Substitutions in a minibinder directed at an HNH Cas9-type domain-containing protein

The site on this HNH Cas9-type domain-containing protein posed a problem of mixed chemistry: its largely helical surface set aromatic and aliphatic side chains among hydroxyl groups and charges, which are costly to bury without a partner. All structures and outcomes below were computed rather than measured, and may not reflect real binding.

Target sequence: MAKDTPSMAKNKIKRCLWAIYDQHPKKSEVDSLWTYFESKCAYCGVEIERSSRTGHVDHLIPSAEGGSNSIHNHVLACARCNGDEKREEDWLTFLSKKSGKSSIFEQRRSNIEEWLSLMPPNGTNTALKSEVEKVVDKALKDFDSAVAQVRSLINVNDRG

Starting 64-residue binder: NEEEEEDESEVSYEERRKKIEEFIEMIIKNMDKLSPSELRLGIKVLVLLIKRMIRYAREAAEEQ

This is the structural model for those sequences.
């Protein structure tokens, strides 16, 4: 049986609200990404056959580091780079390891940076993100208030 | 010894041309279903790839 705590509930509320804003890429956006990278791994340049299921649409900045689900925070990566080698590593550091020579590194870096430049100015709509953040903060505060109210009711009842 | 960079470029050029043509057809086929932001991204990608093709053609002409 699952254990319900206020902390777990707040985390779920936060994630659910942000998921409405920070949606995963749509198919057409994934198609655009595959086209831009010419079916090659952004990190090592190996050609990937899309039907082989060895290609991944991989977060450039990991979710654990605050990276968004926007298509613009993704690159095409082969299974080796995506699953076996990069994981949560900084993408510039990883790219340097995979490229060896500075000329290859700069070419691949430029390719990824050009992809990032396709993001609209203020990429995530900073004003909208701020409004969503306010809604999330209020929901979490209201939940804290409810927790305090329930605990207070229990405390009074125990005396009575 | 001597590796021909033009052989690699020419193969890559033809593959790029085919991929661009396929992508154009996909956009045309699905245009009514795509949101403005999806269309904007697709068009931006097309523009960049076409610029790359023009650059390759210019470089090939200069090597004559």
């Amino acid at each position: 049986m699952a254990k319900d705590t206020p902390s777990m509930a707040k985390n779920k509320i936060k994630r659910c609200l942000w998921a409405i804003y920070d949606q995963h890429p749509k198919k057409s956006e994934v198609d655009s990404l595959w086209t831009y990278f010419e079916s090659k791994c952004a990190y090592c340049g190996v050609e990937i056959e899309r039907s082989s299921r060895t290609g991944h649409v991989d977060h450039l900045i990991p979710s654990a580091e605050g990276g968004s689900n926007s298509i613009h925070n993704h690159v095409l990566a082969c299974a080796r780079c995506n699953g076996d080698e990069k994981r949560e590593e900084d993408w510039l550091t990883f790219l340097s390891k995979k490229s060896g020579k500075s000329s290859i590194f700069e070419q691949r870096r430029s390719n990824i940076e050009e992809w990032l430049s396709l993001m609209p100015p203020n990429g995530t709509n900073t004003a909208l993100k701020s409004e969503v953040e306010k809604v999330v903060d209020k929901a979490l505060k209201d939940f804290d208030s409810a927790v305090a109210q329930v605990r207070s009711l229990i405390n009074v009842n125990d005396r009575g | 010894n001597e590796e021909e960079e033009e052989d690699e470029s020419e193969v890559s050029y033809e593959e790029r041309r085919k991929k661009i043509e396929e992508f154009i057809e996909m956009i045309i086929k699905n245009m009514d279903k795509l949101s403005p932001s999806e269309l904007r991204l697709g068009i931006k990608v097309l523009v960049l790839l076409i610029k790359r093709m023009i650059r390759y053609a210019r470089e090939a002409a200069e090597e004559q």

Each mutant was made from, and compared with, the best design so far, called the baseline. All substitutions were in the binder.

Mutant 1. What E15L, R16E and R52K produced was weaker predicted binding. In binder helix 1, Arg16 had formed a salt bridge with target Glu38, where Glu16 now placed a like charge. In helix 2, Lys52 paired with that glutamate but lost the arginine's bonds to target Tyr36, Asn111 and Glu114. Either change could have contributed, whereas position 15 made no steady contact.

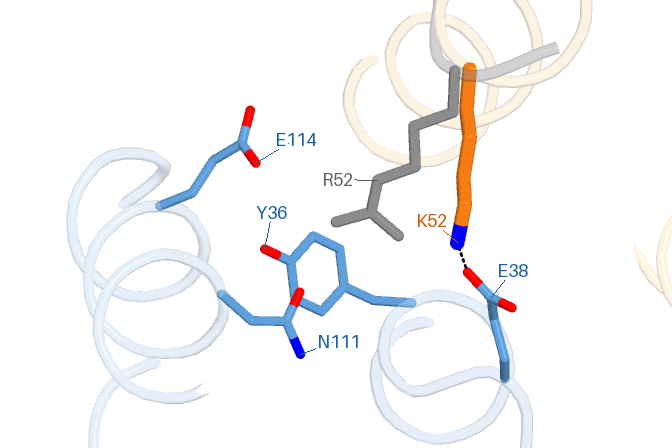
R52K, with the old side chain in gray, the new one in orange, and target Tyr36, Glu38, Asn111 and Glu114 in blue. The close-ups each come from a single predicted structure, whose polar contacts are dashed; the text follows the consensus of the predictions, so the two can differ.

Mutant 2. S12E, K19Y and L49R were expected to lower affinity. Binder Tyr19 gained a hydrogen bond to target Ser39, and Arg49 bonded to the backbone of target Thr35, against which leucine had rested. Loop position 12 stayed free. Binder Lys44 lost its bond to the target Leu118 backbone, but the contacts did not clearly explain the decline.

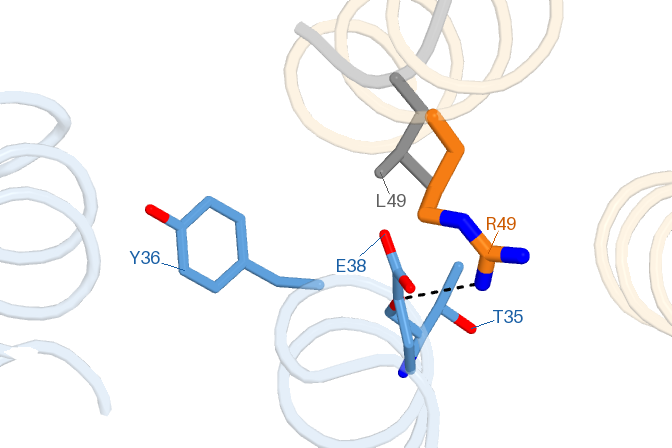
L49R beside target Thr35, Tyr36 and Glu38.

Mutant 3. As a result of F23M, L49W and R52E, predicted affinity decreased sharply. No reliable binding geometry emerged. Binder Phe23 and Leu49 had both lain against target Thr35, and Arg52 had paired with target Glu114, so crowding by tryptophan and repulsion between glutamates were plausible causes.

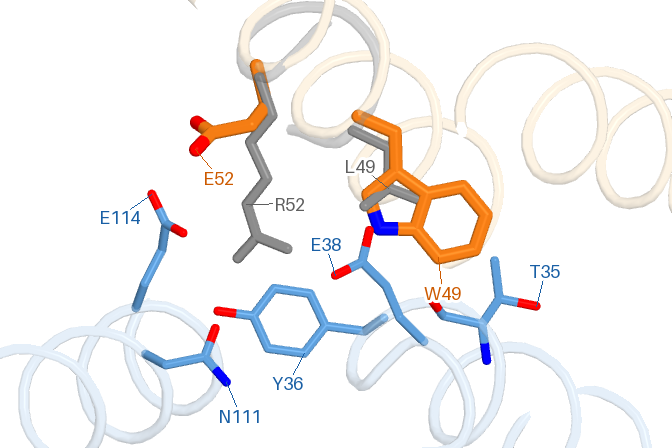
R52E and L49W laid onto the baseline pose, with target Thr35, Tyr36, Glu38 and Glu114.

Mutant 4. Model output for R16K, V45I and L48K indicated greatly impaired binding, with the binder's placement uncertain. Its Val45 had contacted target Thr35 and Tyr36, and its Leu48 target Tyr36, Glu114 and Leu118. Lysine may have suited that partly nonpolar patch poorly, although the salt-bridging binder Arg16 was also replaced.

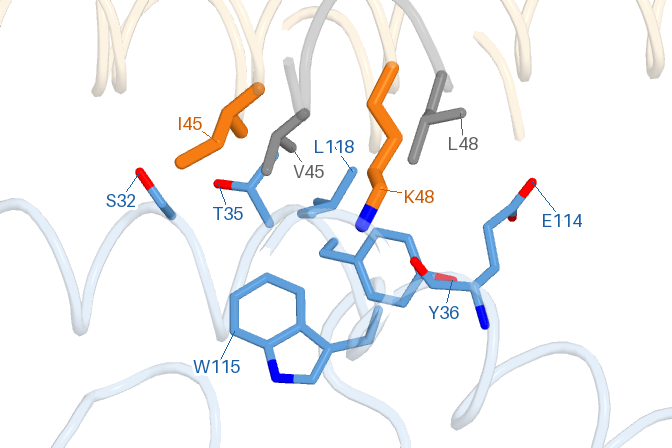
V45I and L48K laid onto the baseline pose, with target Thr35, Tyr36, Glu114 and Leu118.

Mutant 5. Taken together, M26Y, G42A and A57G improved modelled binding. Binder Met26 had only grazed target Asp31, whereas Tyr26 lay against it and formed a hydrogen bond, as a phenolic hydroxyl readily does with a carboxylate. Position 42 still only brushed target Ser32, and position 57 made no steady contact. Tyrosine was the likeliest contributor, though it was not tested alone. All three substitutions were carried forward.

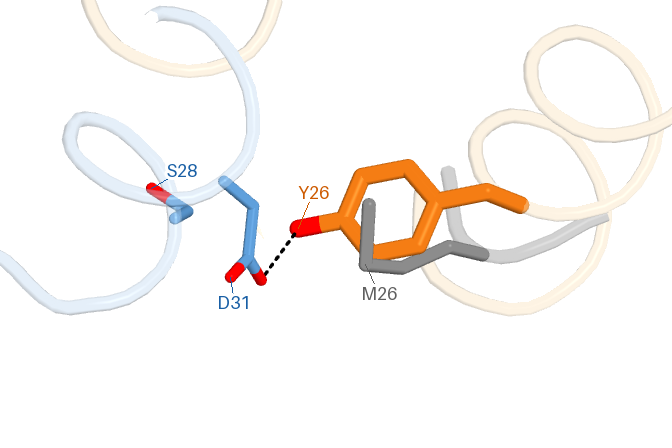
M26Y beside target Ser28 and Asp31.

Mutant 6. In this binder, E2Y, L41N and R52V greatly reduced predicted binding. Binder Leu41 had nestled among target Glu29, Ser32, Trp115 and Leu118; asparagine bonded to target Ser32 and His72 but abandoned both hydrophobic partners. Val52 lost the salt bridge that arginine made with target Glu38 in this baseline. Position 2 stayed free, and the binder shifted, separating its Tyr26 from target Asp31.

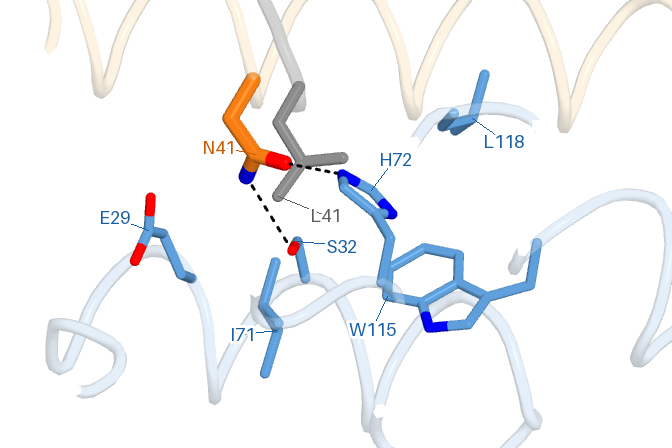
L41N among target Glu29, Ser32, His72, Trp115 and Leu118.

Mutant 7. What E2D, L34F and R52L produced was much weaker computed binding, without a dependable model of the complex. Binder loop positions 2 and 34 had made little or no contact, so suspicion fell on Leu52, which could not reproduce arginine's bonds to target Tyr36 and Glu38.

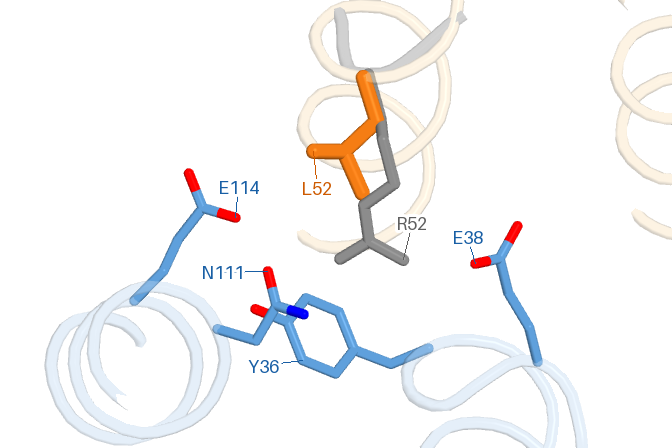
R52L laid onto the baseline pose, with target Tyr36, Glu38, Asn111 and Glu114.

Mutant 8. E2R, R16L and I54A were expected to lower affinity substantially. Binder Leu16 still touched target Glu38 but could not pair with its charge, and the binder moved, lifting Val45 off target Thr35. Positions 2 and 54 lay outside the interface, pointing to the lost salt bridge, although I54A might have disturbed the binder's own packing.

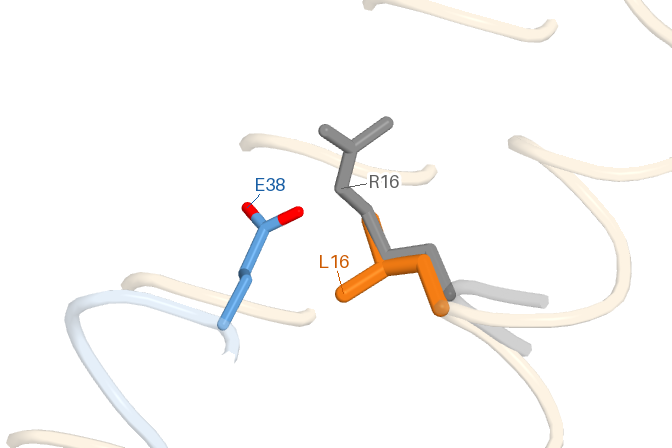
R16L beside target Glu38.

Mutant 9. As a result of F23T, E38Q and A42H, predicted affinity decreased. Binder Thr23 lost the ring's contact with target Ser32, which instead bonded to binder His42. Binder Gln38 kept a hydrogen bond to target Ser28 but left target Lys26. In the shifted complex, new loop contacts with target Gln107 and Arg108 apparently did not offset losses that included binder Tyr26's bond to target Asp31.

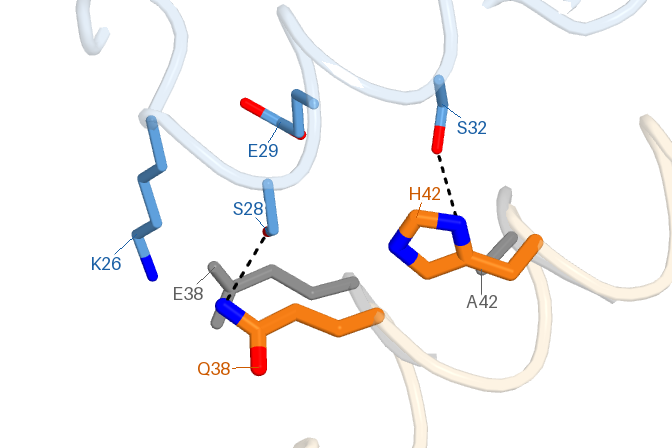
E38Q and A42H with target Lys26, Ser28, Glu29 and Ser32.

Mutant 10. Model output for S37Y, K44T and L48I indicated essentially unaltered binding. Unlike serine, binder Tyr37 reached target Glu29, His72 and Pro120. Thr44 touched target Leu118 without lysine's hydrogen bond, and Ile48 retained only target Tyr36 of leucine's partners. Gains and losses may have cancelled, and the baseline was kept.

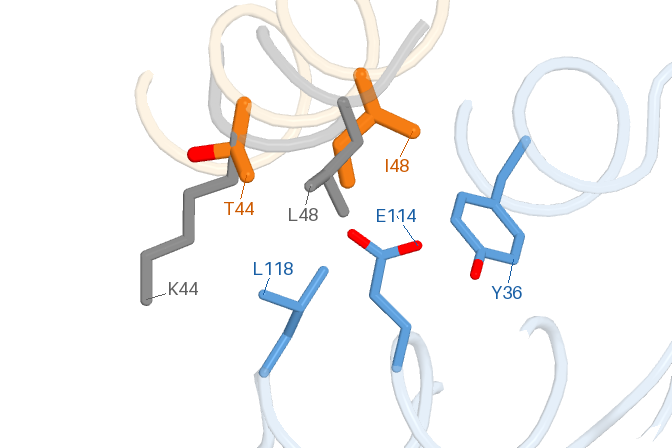
L48I and K44T with target Tyr36, Glu114 and Leu118.

Mutant 11. Taken together, Y26N, A42T and R52F markedly worsened modelled binding, and the new contacts could not be assigned reliably. Phenylalanine offered no charge for target Glu38, and the shorter asparagine may have failed to reach target Asp31. The effect of threonine near target Ser32 remained unknown.

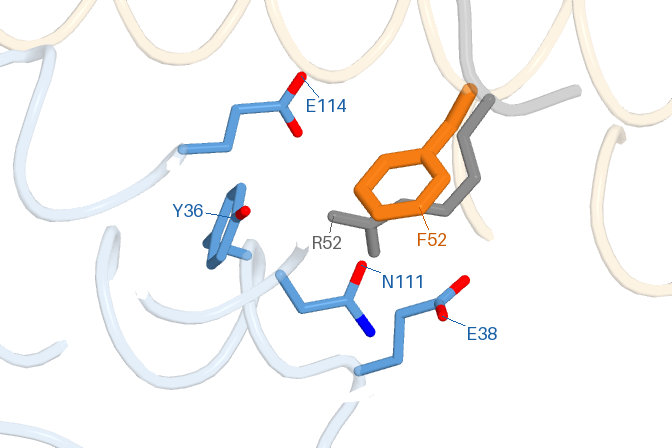
R52F laid onto the baseline pose, with target Tyr36, Glu38, Asn111 and Glu114.

Mutant 12. In this binder, E2D, E15Q and F23Y reduced predicted binding. Positions 2 and 15 had no steady partners. Binder Tyr23 stayed against target Thr35 and hydrogen-bonded to target Ser32, but binder Tyr26 lost target Asp31. The added hydroxyl may thus have gained one bond at the expense of a more useful one.

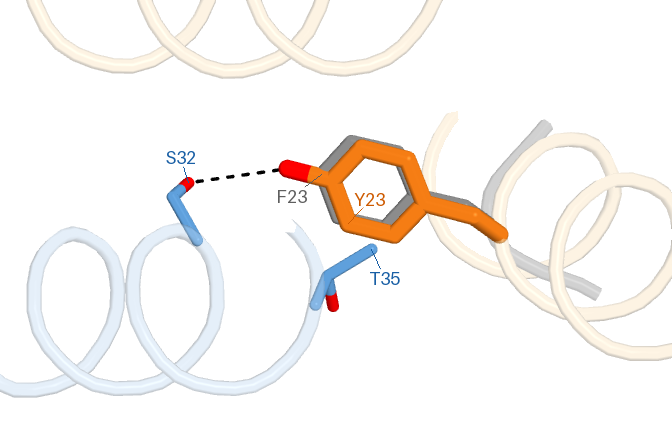
F23Y beside target Ser32 and Thr35.

Mutant 13. What E2Y, K44H and R52G produced was far weaker predicted binding. Binder Gly52 lost all contact with target Tyr36 and Glu38, and position 2 remained free. His44 lost the bond to the target Leu118 backbone, but mutant 10 had tolerated that loss, making removal of arginine the likelier cause.

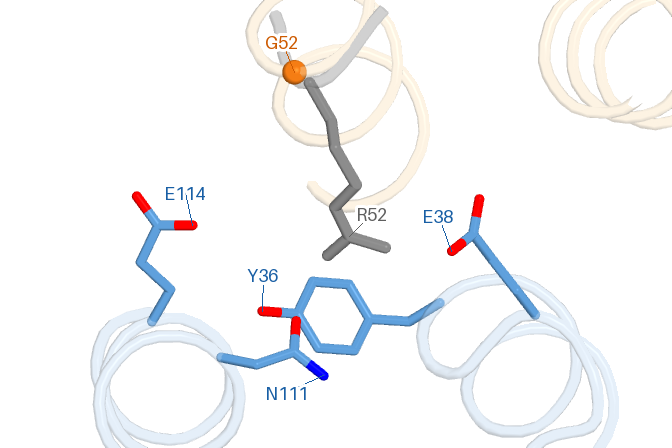
R52G with target Tyr36, Glu38, Asn111 and Glu114.

Mutant 14. R16H, E38Y and K44I were expected to lower affinity severely. Binder His16 scarcely reached target Glu38, while binder Tyr38 and Ile44 touched target Ser28 and Leu118, respectively, without the former hydrogen bonds. The binder also shifted, parting Tyr26 from target Asp31 and Leu41 from target Trp115. Several losses probably added up.

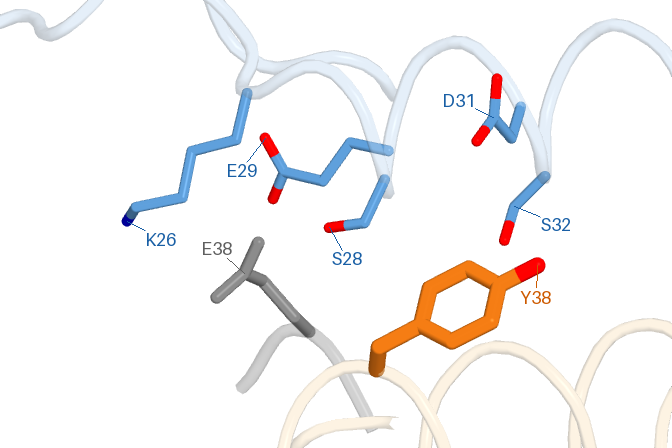
E38Y with target Lys26, Ser28, Glu29, Asp31 and Ser32.

Mutant 15. As a result of E22D, K44T and E63L, predicted affinity increased. Binder Thr44 again touched target Leu118 without lysine's bond, and positions 22 and 63 made no steady contact. The binder resettled, bringing its Val11 against target Glu38 and Lys40 and bonding its Lys19 to the target Glu38 backbone. This may have explained the gain, but no single substitution could be credited. All three entered the baseline.

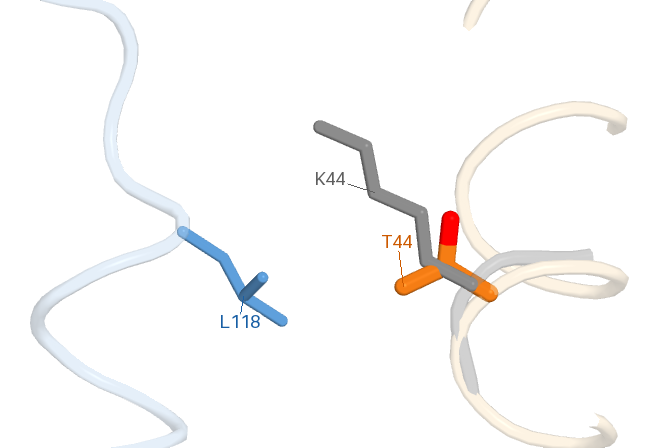
K44T beside target Leu118.

Mutant 16. Model output for R16E, K19Y and E38F indicated severely impaired binding, with no trustworthy docked arrangement. Binder Arg16 and Lys19 had both engaged target Glu38, which the new glutamate probably repelled. Phenylalanine also lacked a side-chain group to preserve the hydrogen bond from binder position 38 to target Ser28.

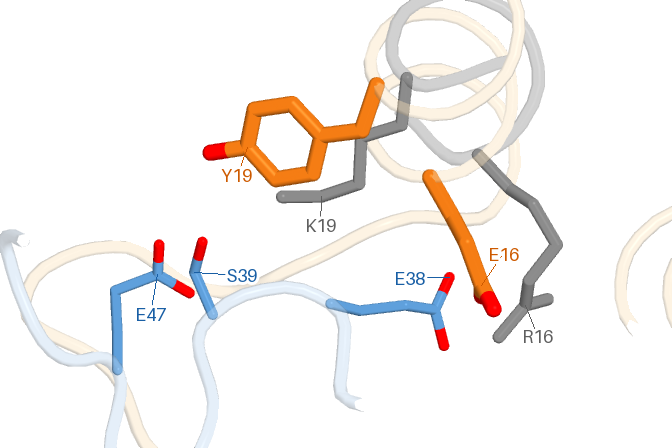
K19Y and R16E laid onto the baseline pose, with target Glu38, Ser39 and Glu47.

Mutant 17. Taken together, L34F, L41R and Y56Q left modelled binding about the same. Binder Arg41 traded leucine's contact with target Trp115 for a salt bridge to target Glu29 and a hydrogen bond to target His72. Phe34 met target Ser28 more fully, while Gln56 lost tyrosine's bond to target Gln107. These exchanges seemed to balance, and none was retained.

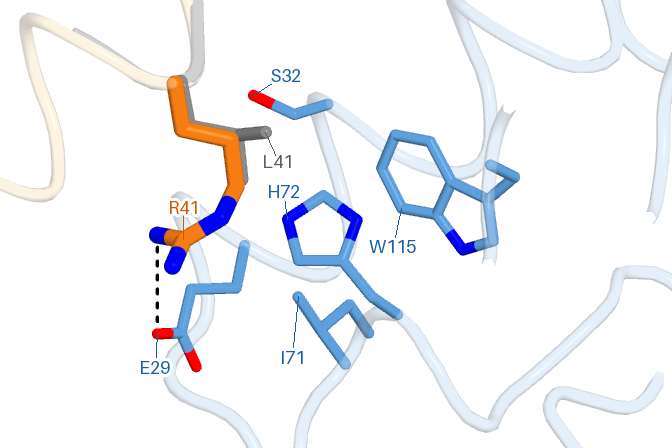
L41R among target Glu29, Ser32, Ile71, His72 and Trp115.

Mutant 18. In this binder, E4A, E6D and E38K reduced predicted binding. Loop positions 4 and 6 made little or no contact. Binder Lys38 gained a salt bridge to target Glu29 but lost the hydrogen bond to target Ser28, and probably suited neighbouring target Lys26 less well than glutamate had.

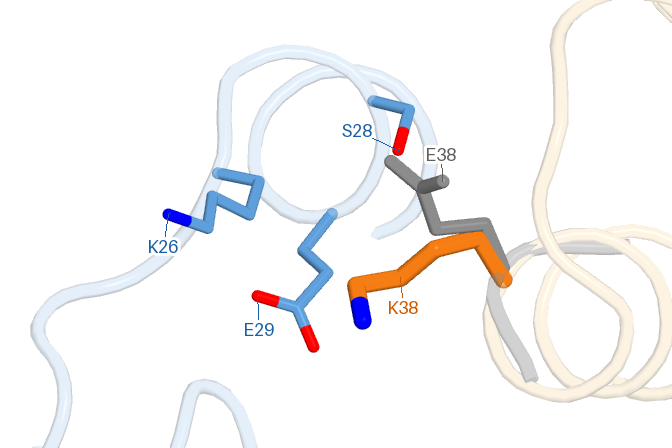
E38K with target Lys26, Ser28 and Glu29.

The best design overall was mutant 15, which carried E22D, M26Y, G42A, K44T, A57G and E63L and had a confidently predicted interface.

Final sequence: NEEEEEDESEVSYEERRKKIEDFIEYIIKNMDKLSPSELRLAITVLVLLIKRMIRYGREAAELQ

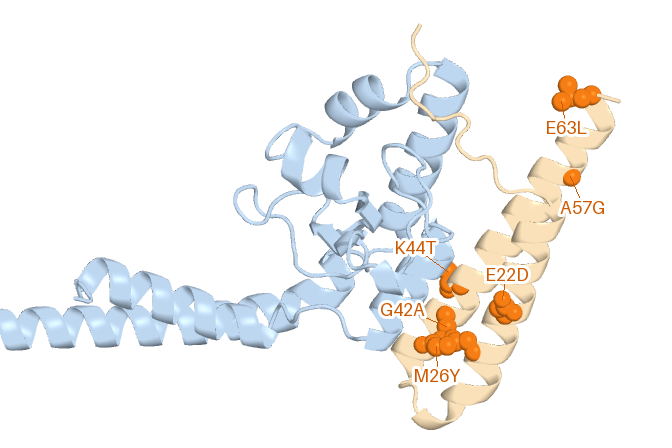
The final complex, with the target in pale blue, the binder in pale orange, and side chains that differ from the start as orange spheres.

The predictions favored a nonpolar centre bordered by matched polar groups, although every substitution was assessed alongside others. At the centre, binder Phe23, Leu41, Val45 and Leu48 covered target Ser32, Thr35, Tyr36 and Trp115, and threonine sufficed at position 44 against target Leu118. Position 41 also accommodated an arginine that found polar partners. Around them, the preferred binder residues were Arg16 and Arg52 for target Glu38, with Arg52 also reaching target Tyr36 and Glu114; Tyr26 for target Asp31; and glutamate at position 38 for target Lys26 and Ser28. The predictions disfavored every mutant that replaced binder Arg16 or Arg52, even with lysine, as well as those that altered binder Phe23 or Glu38, put lysine at position 48, or enlarged Leu49.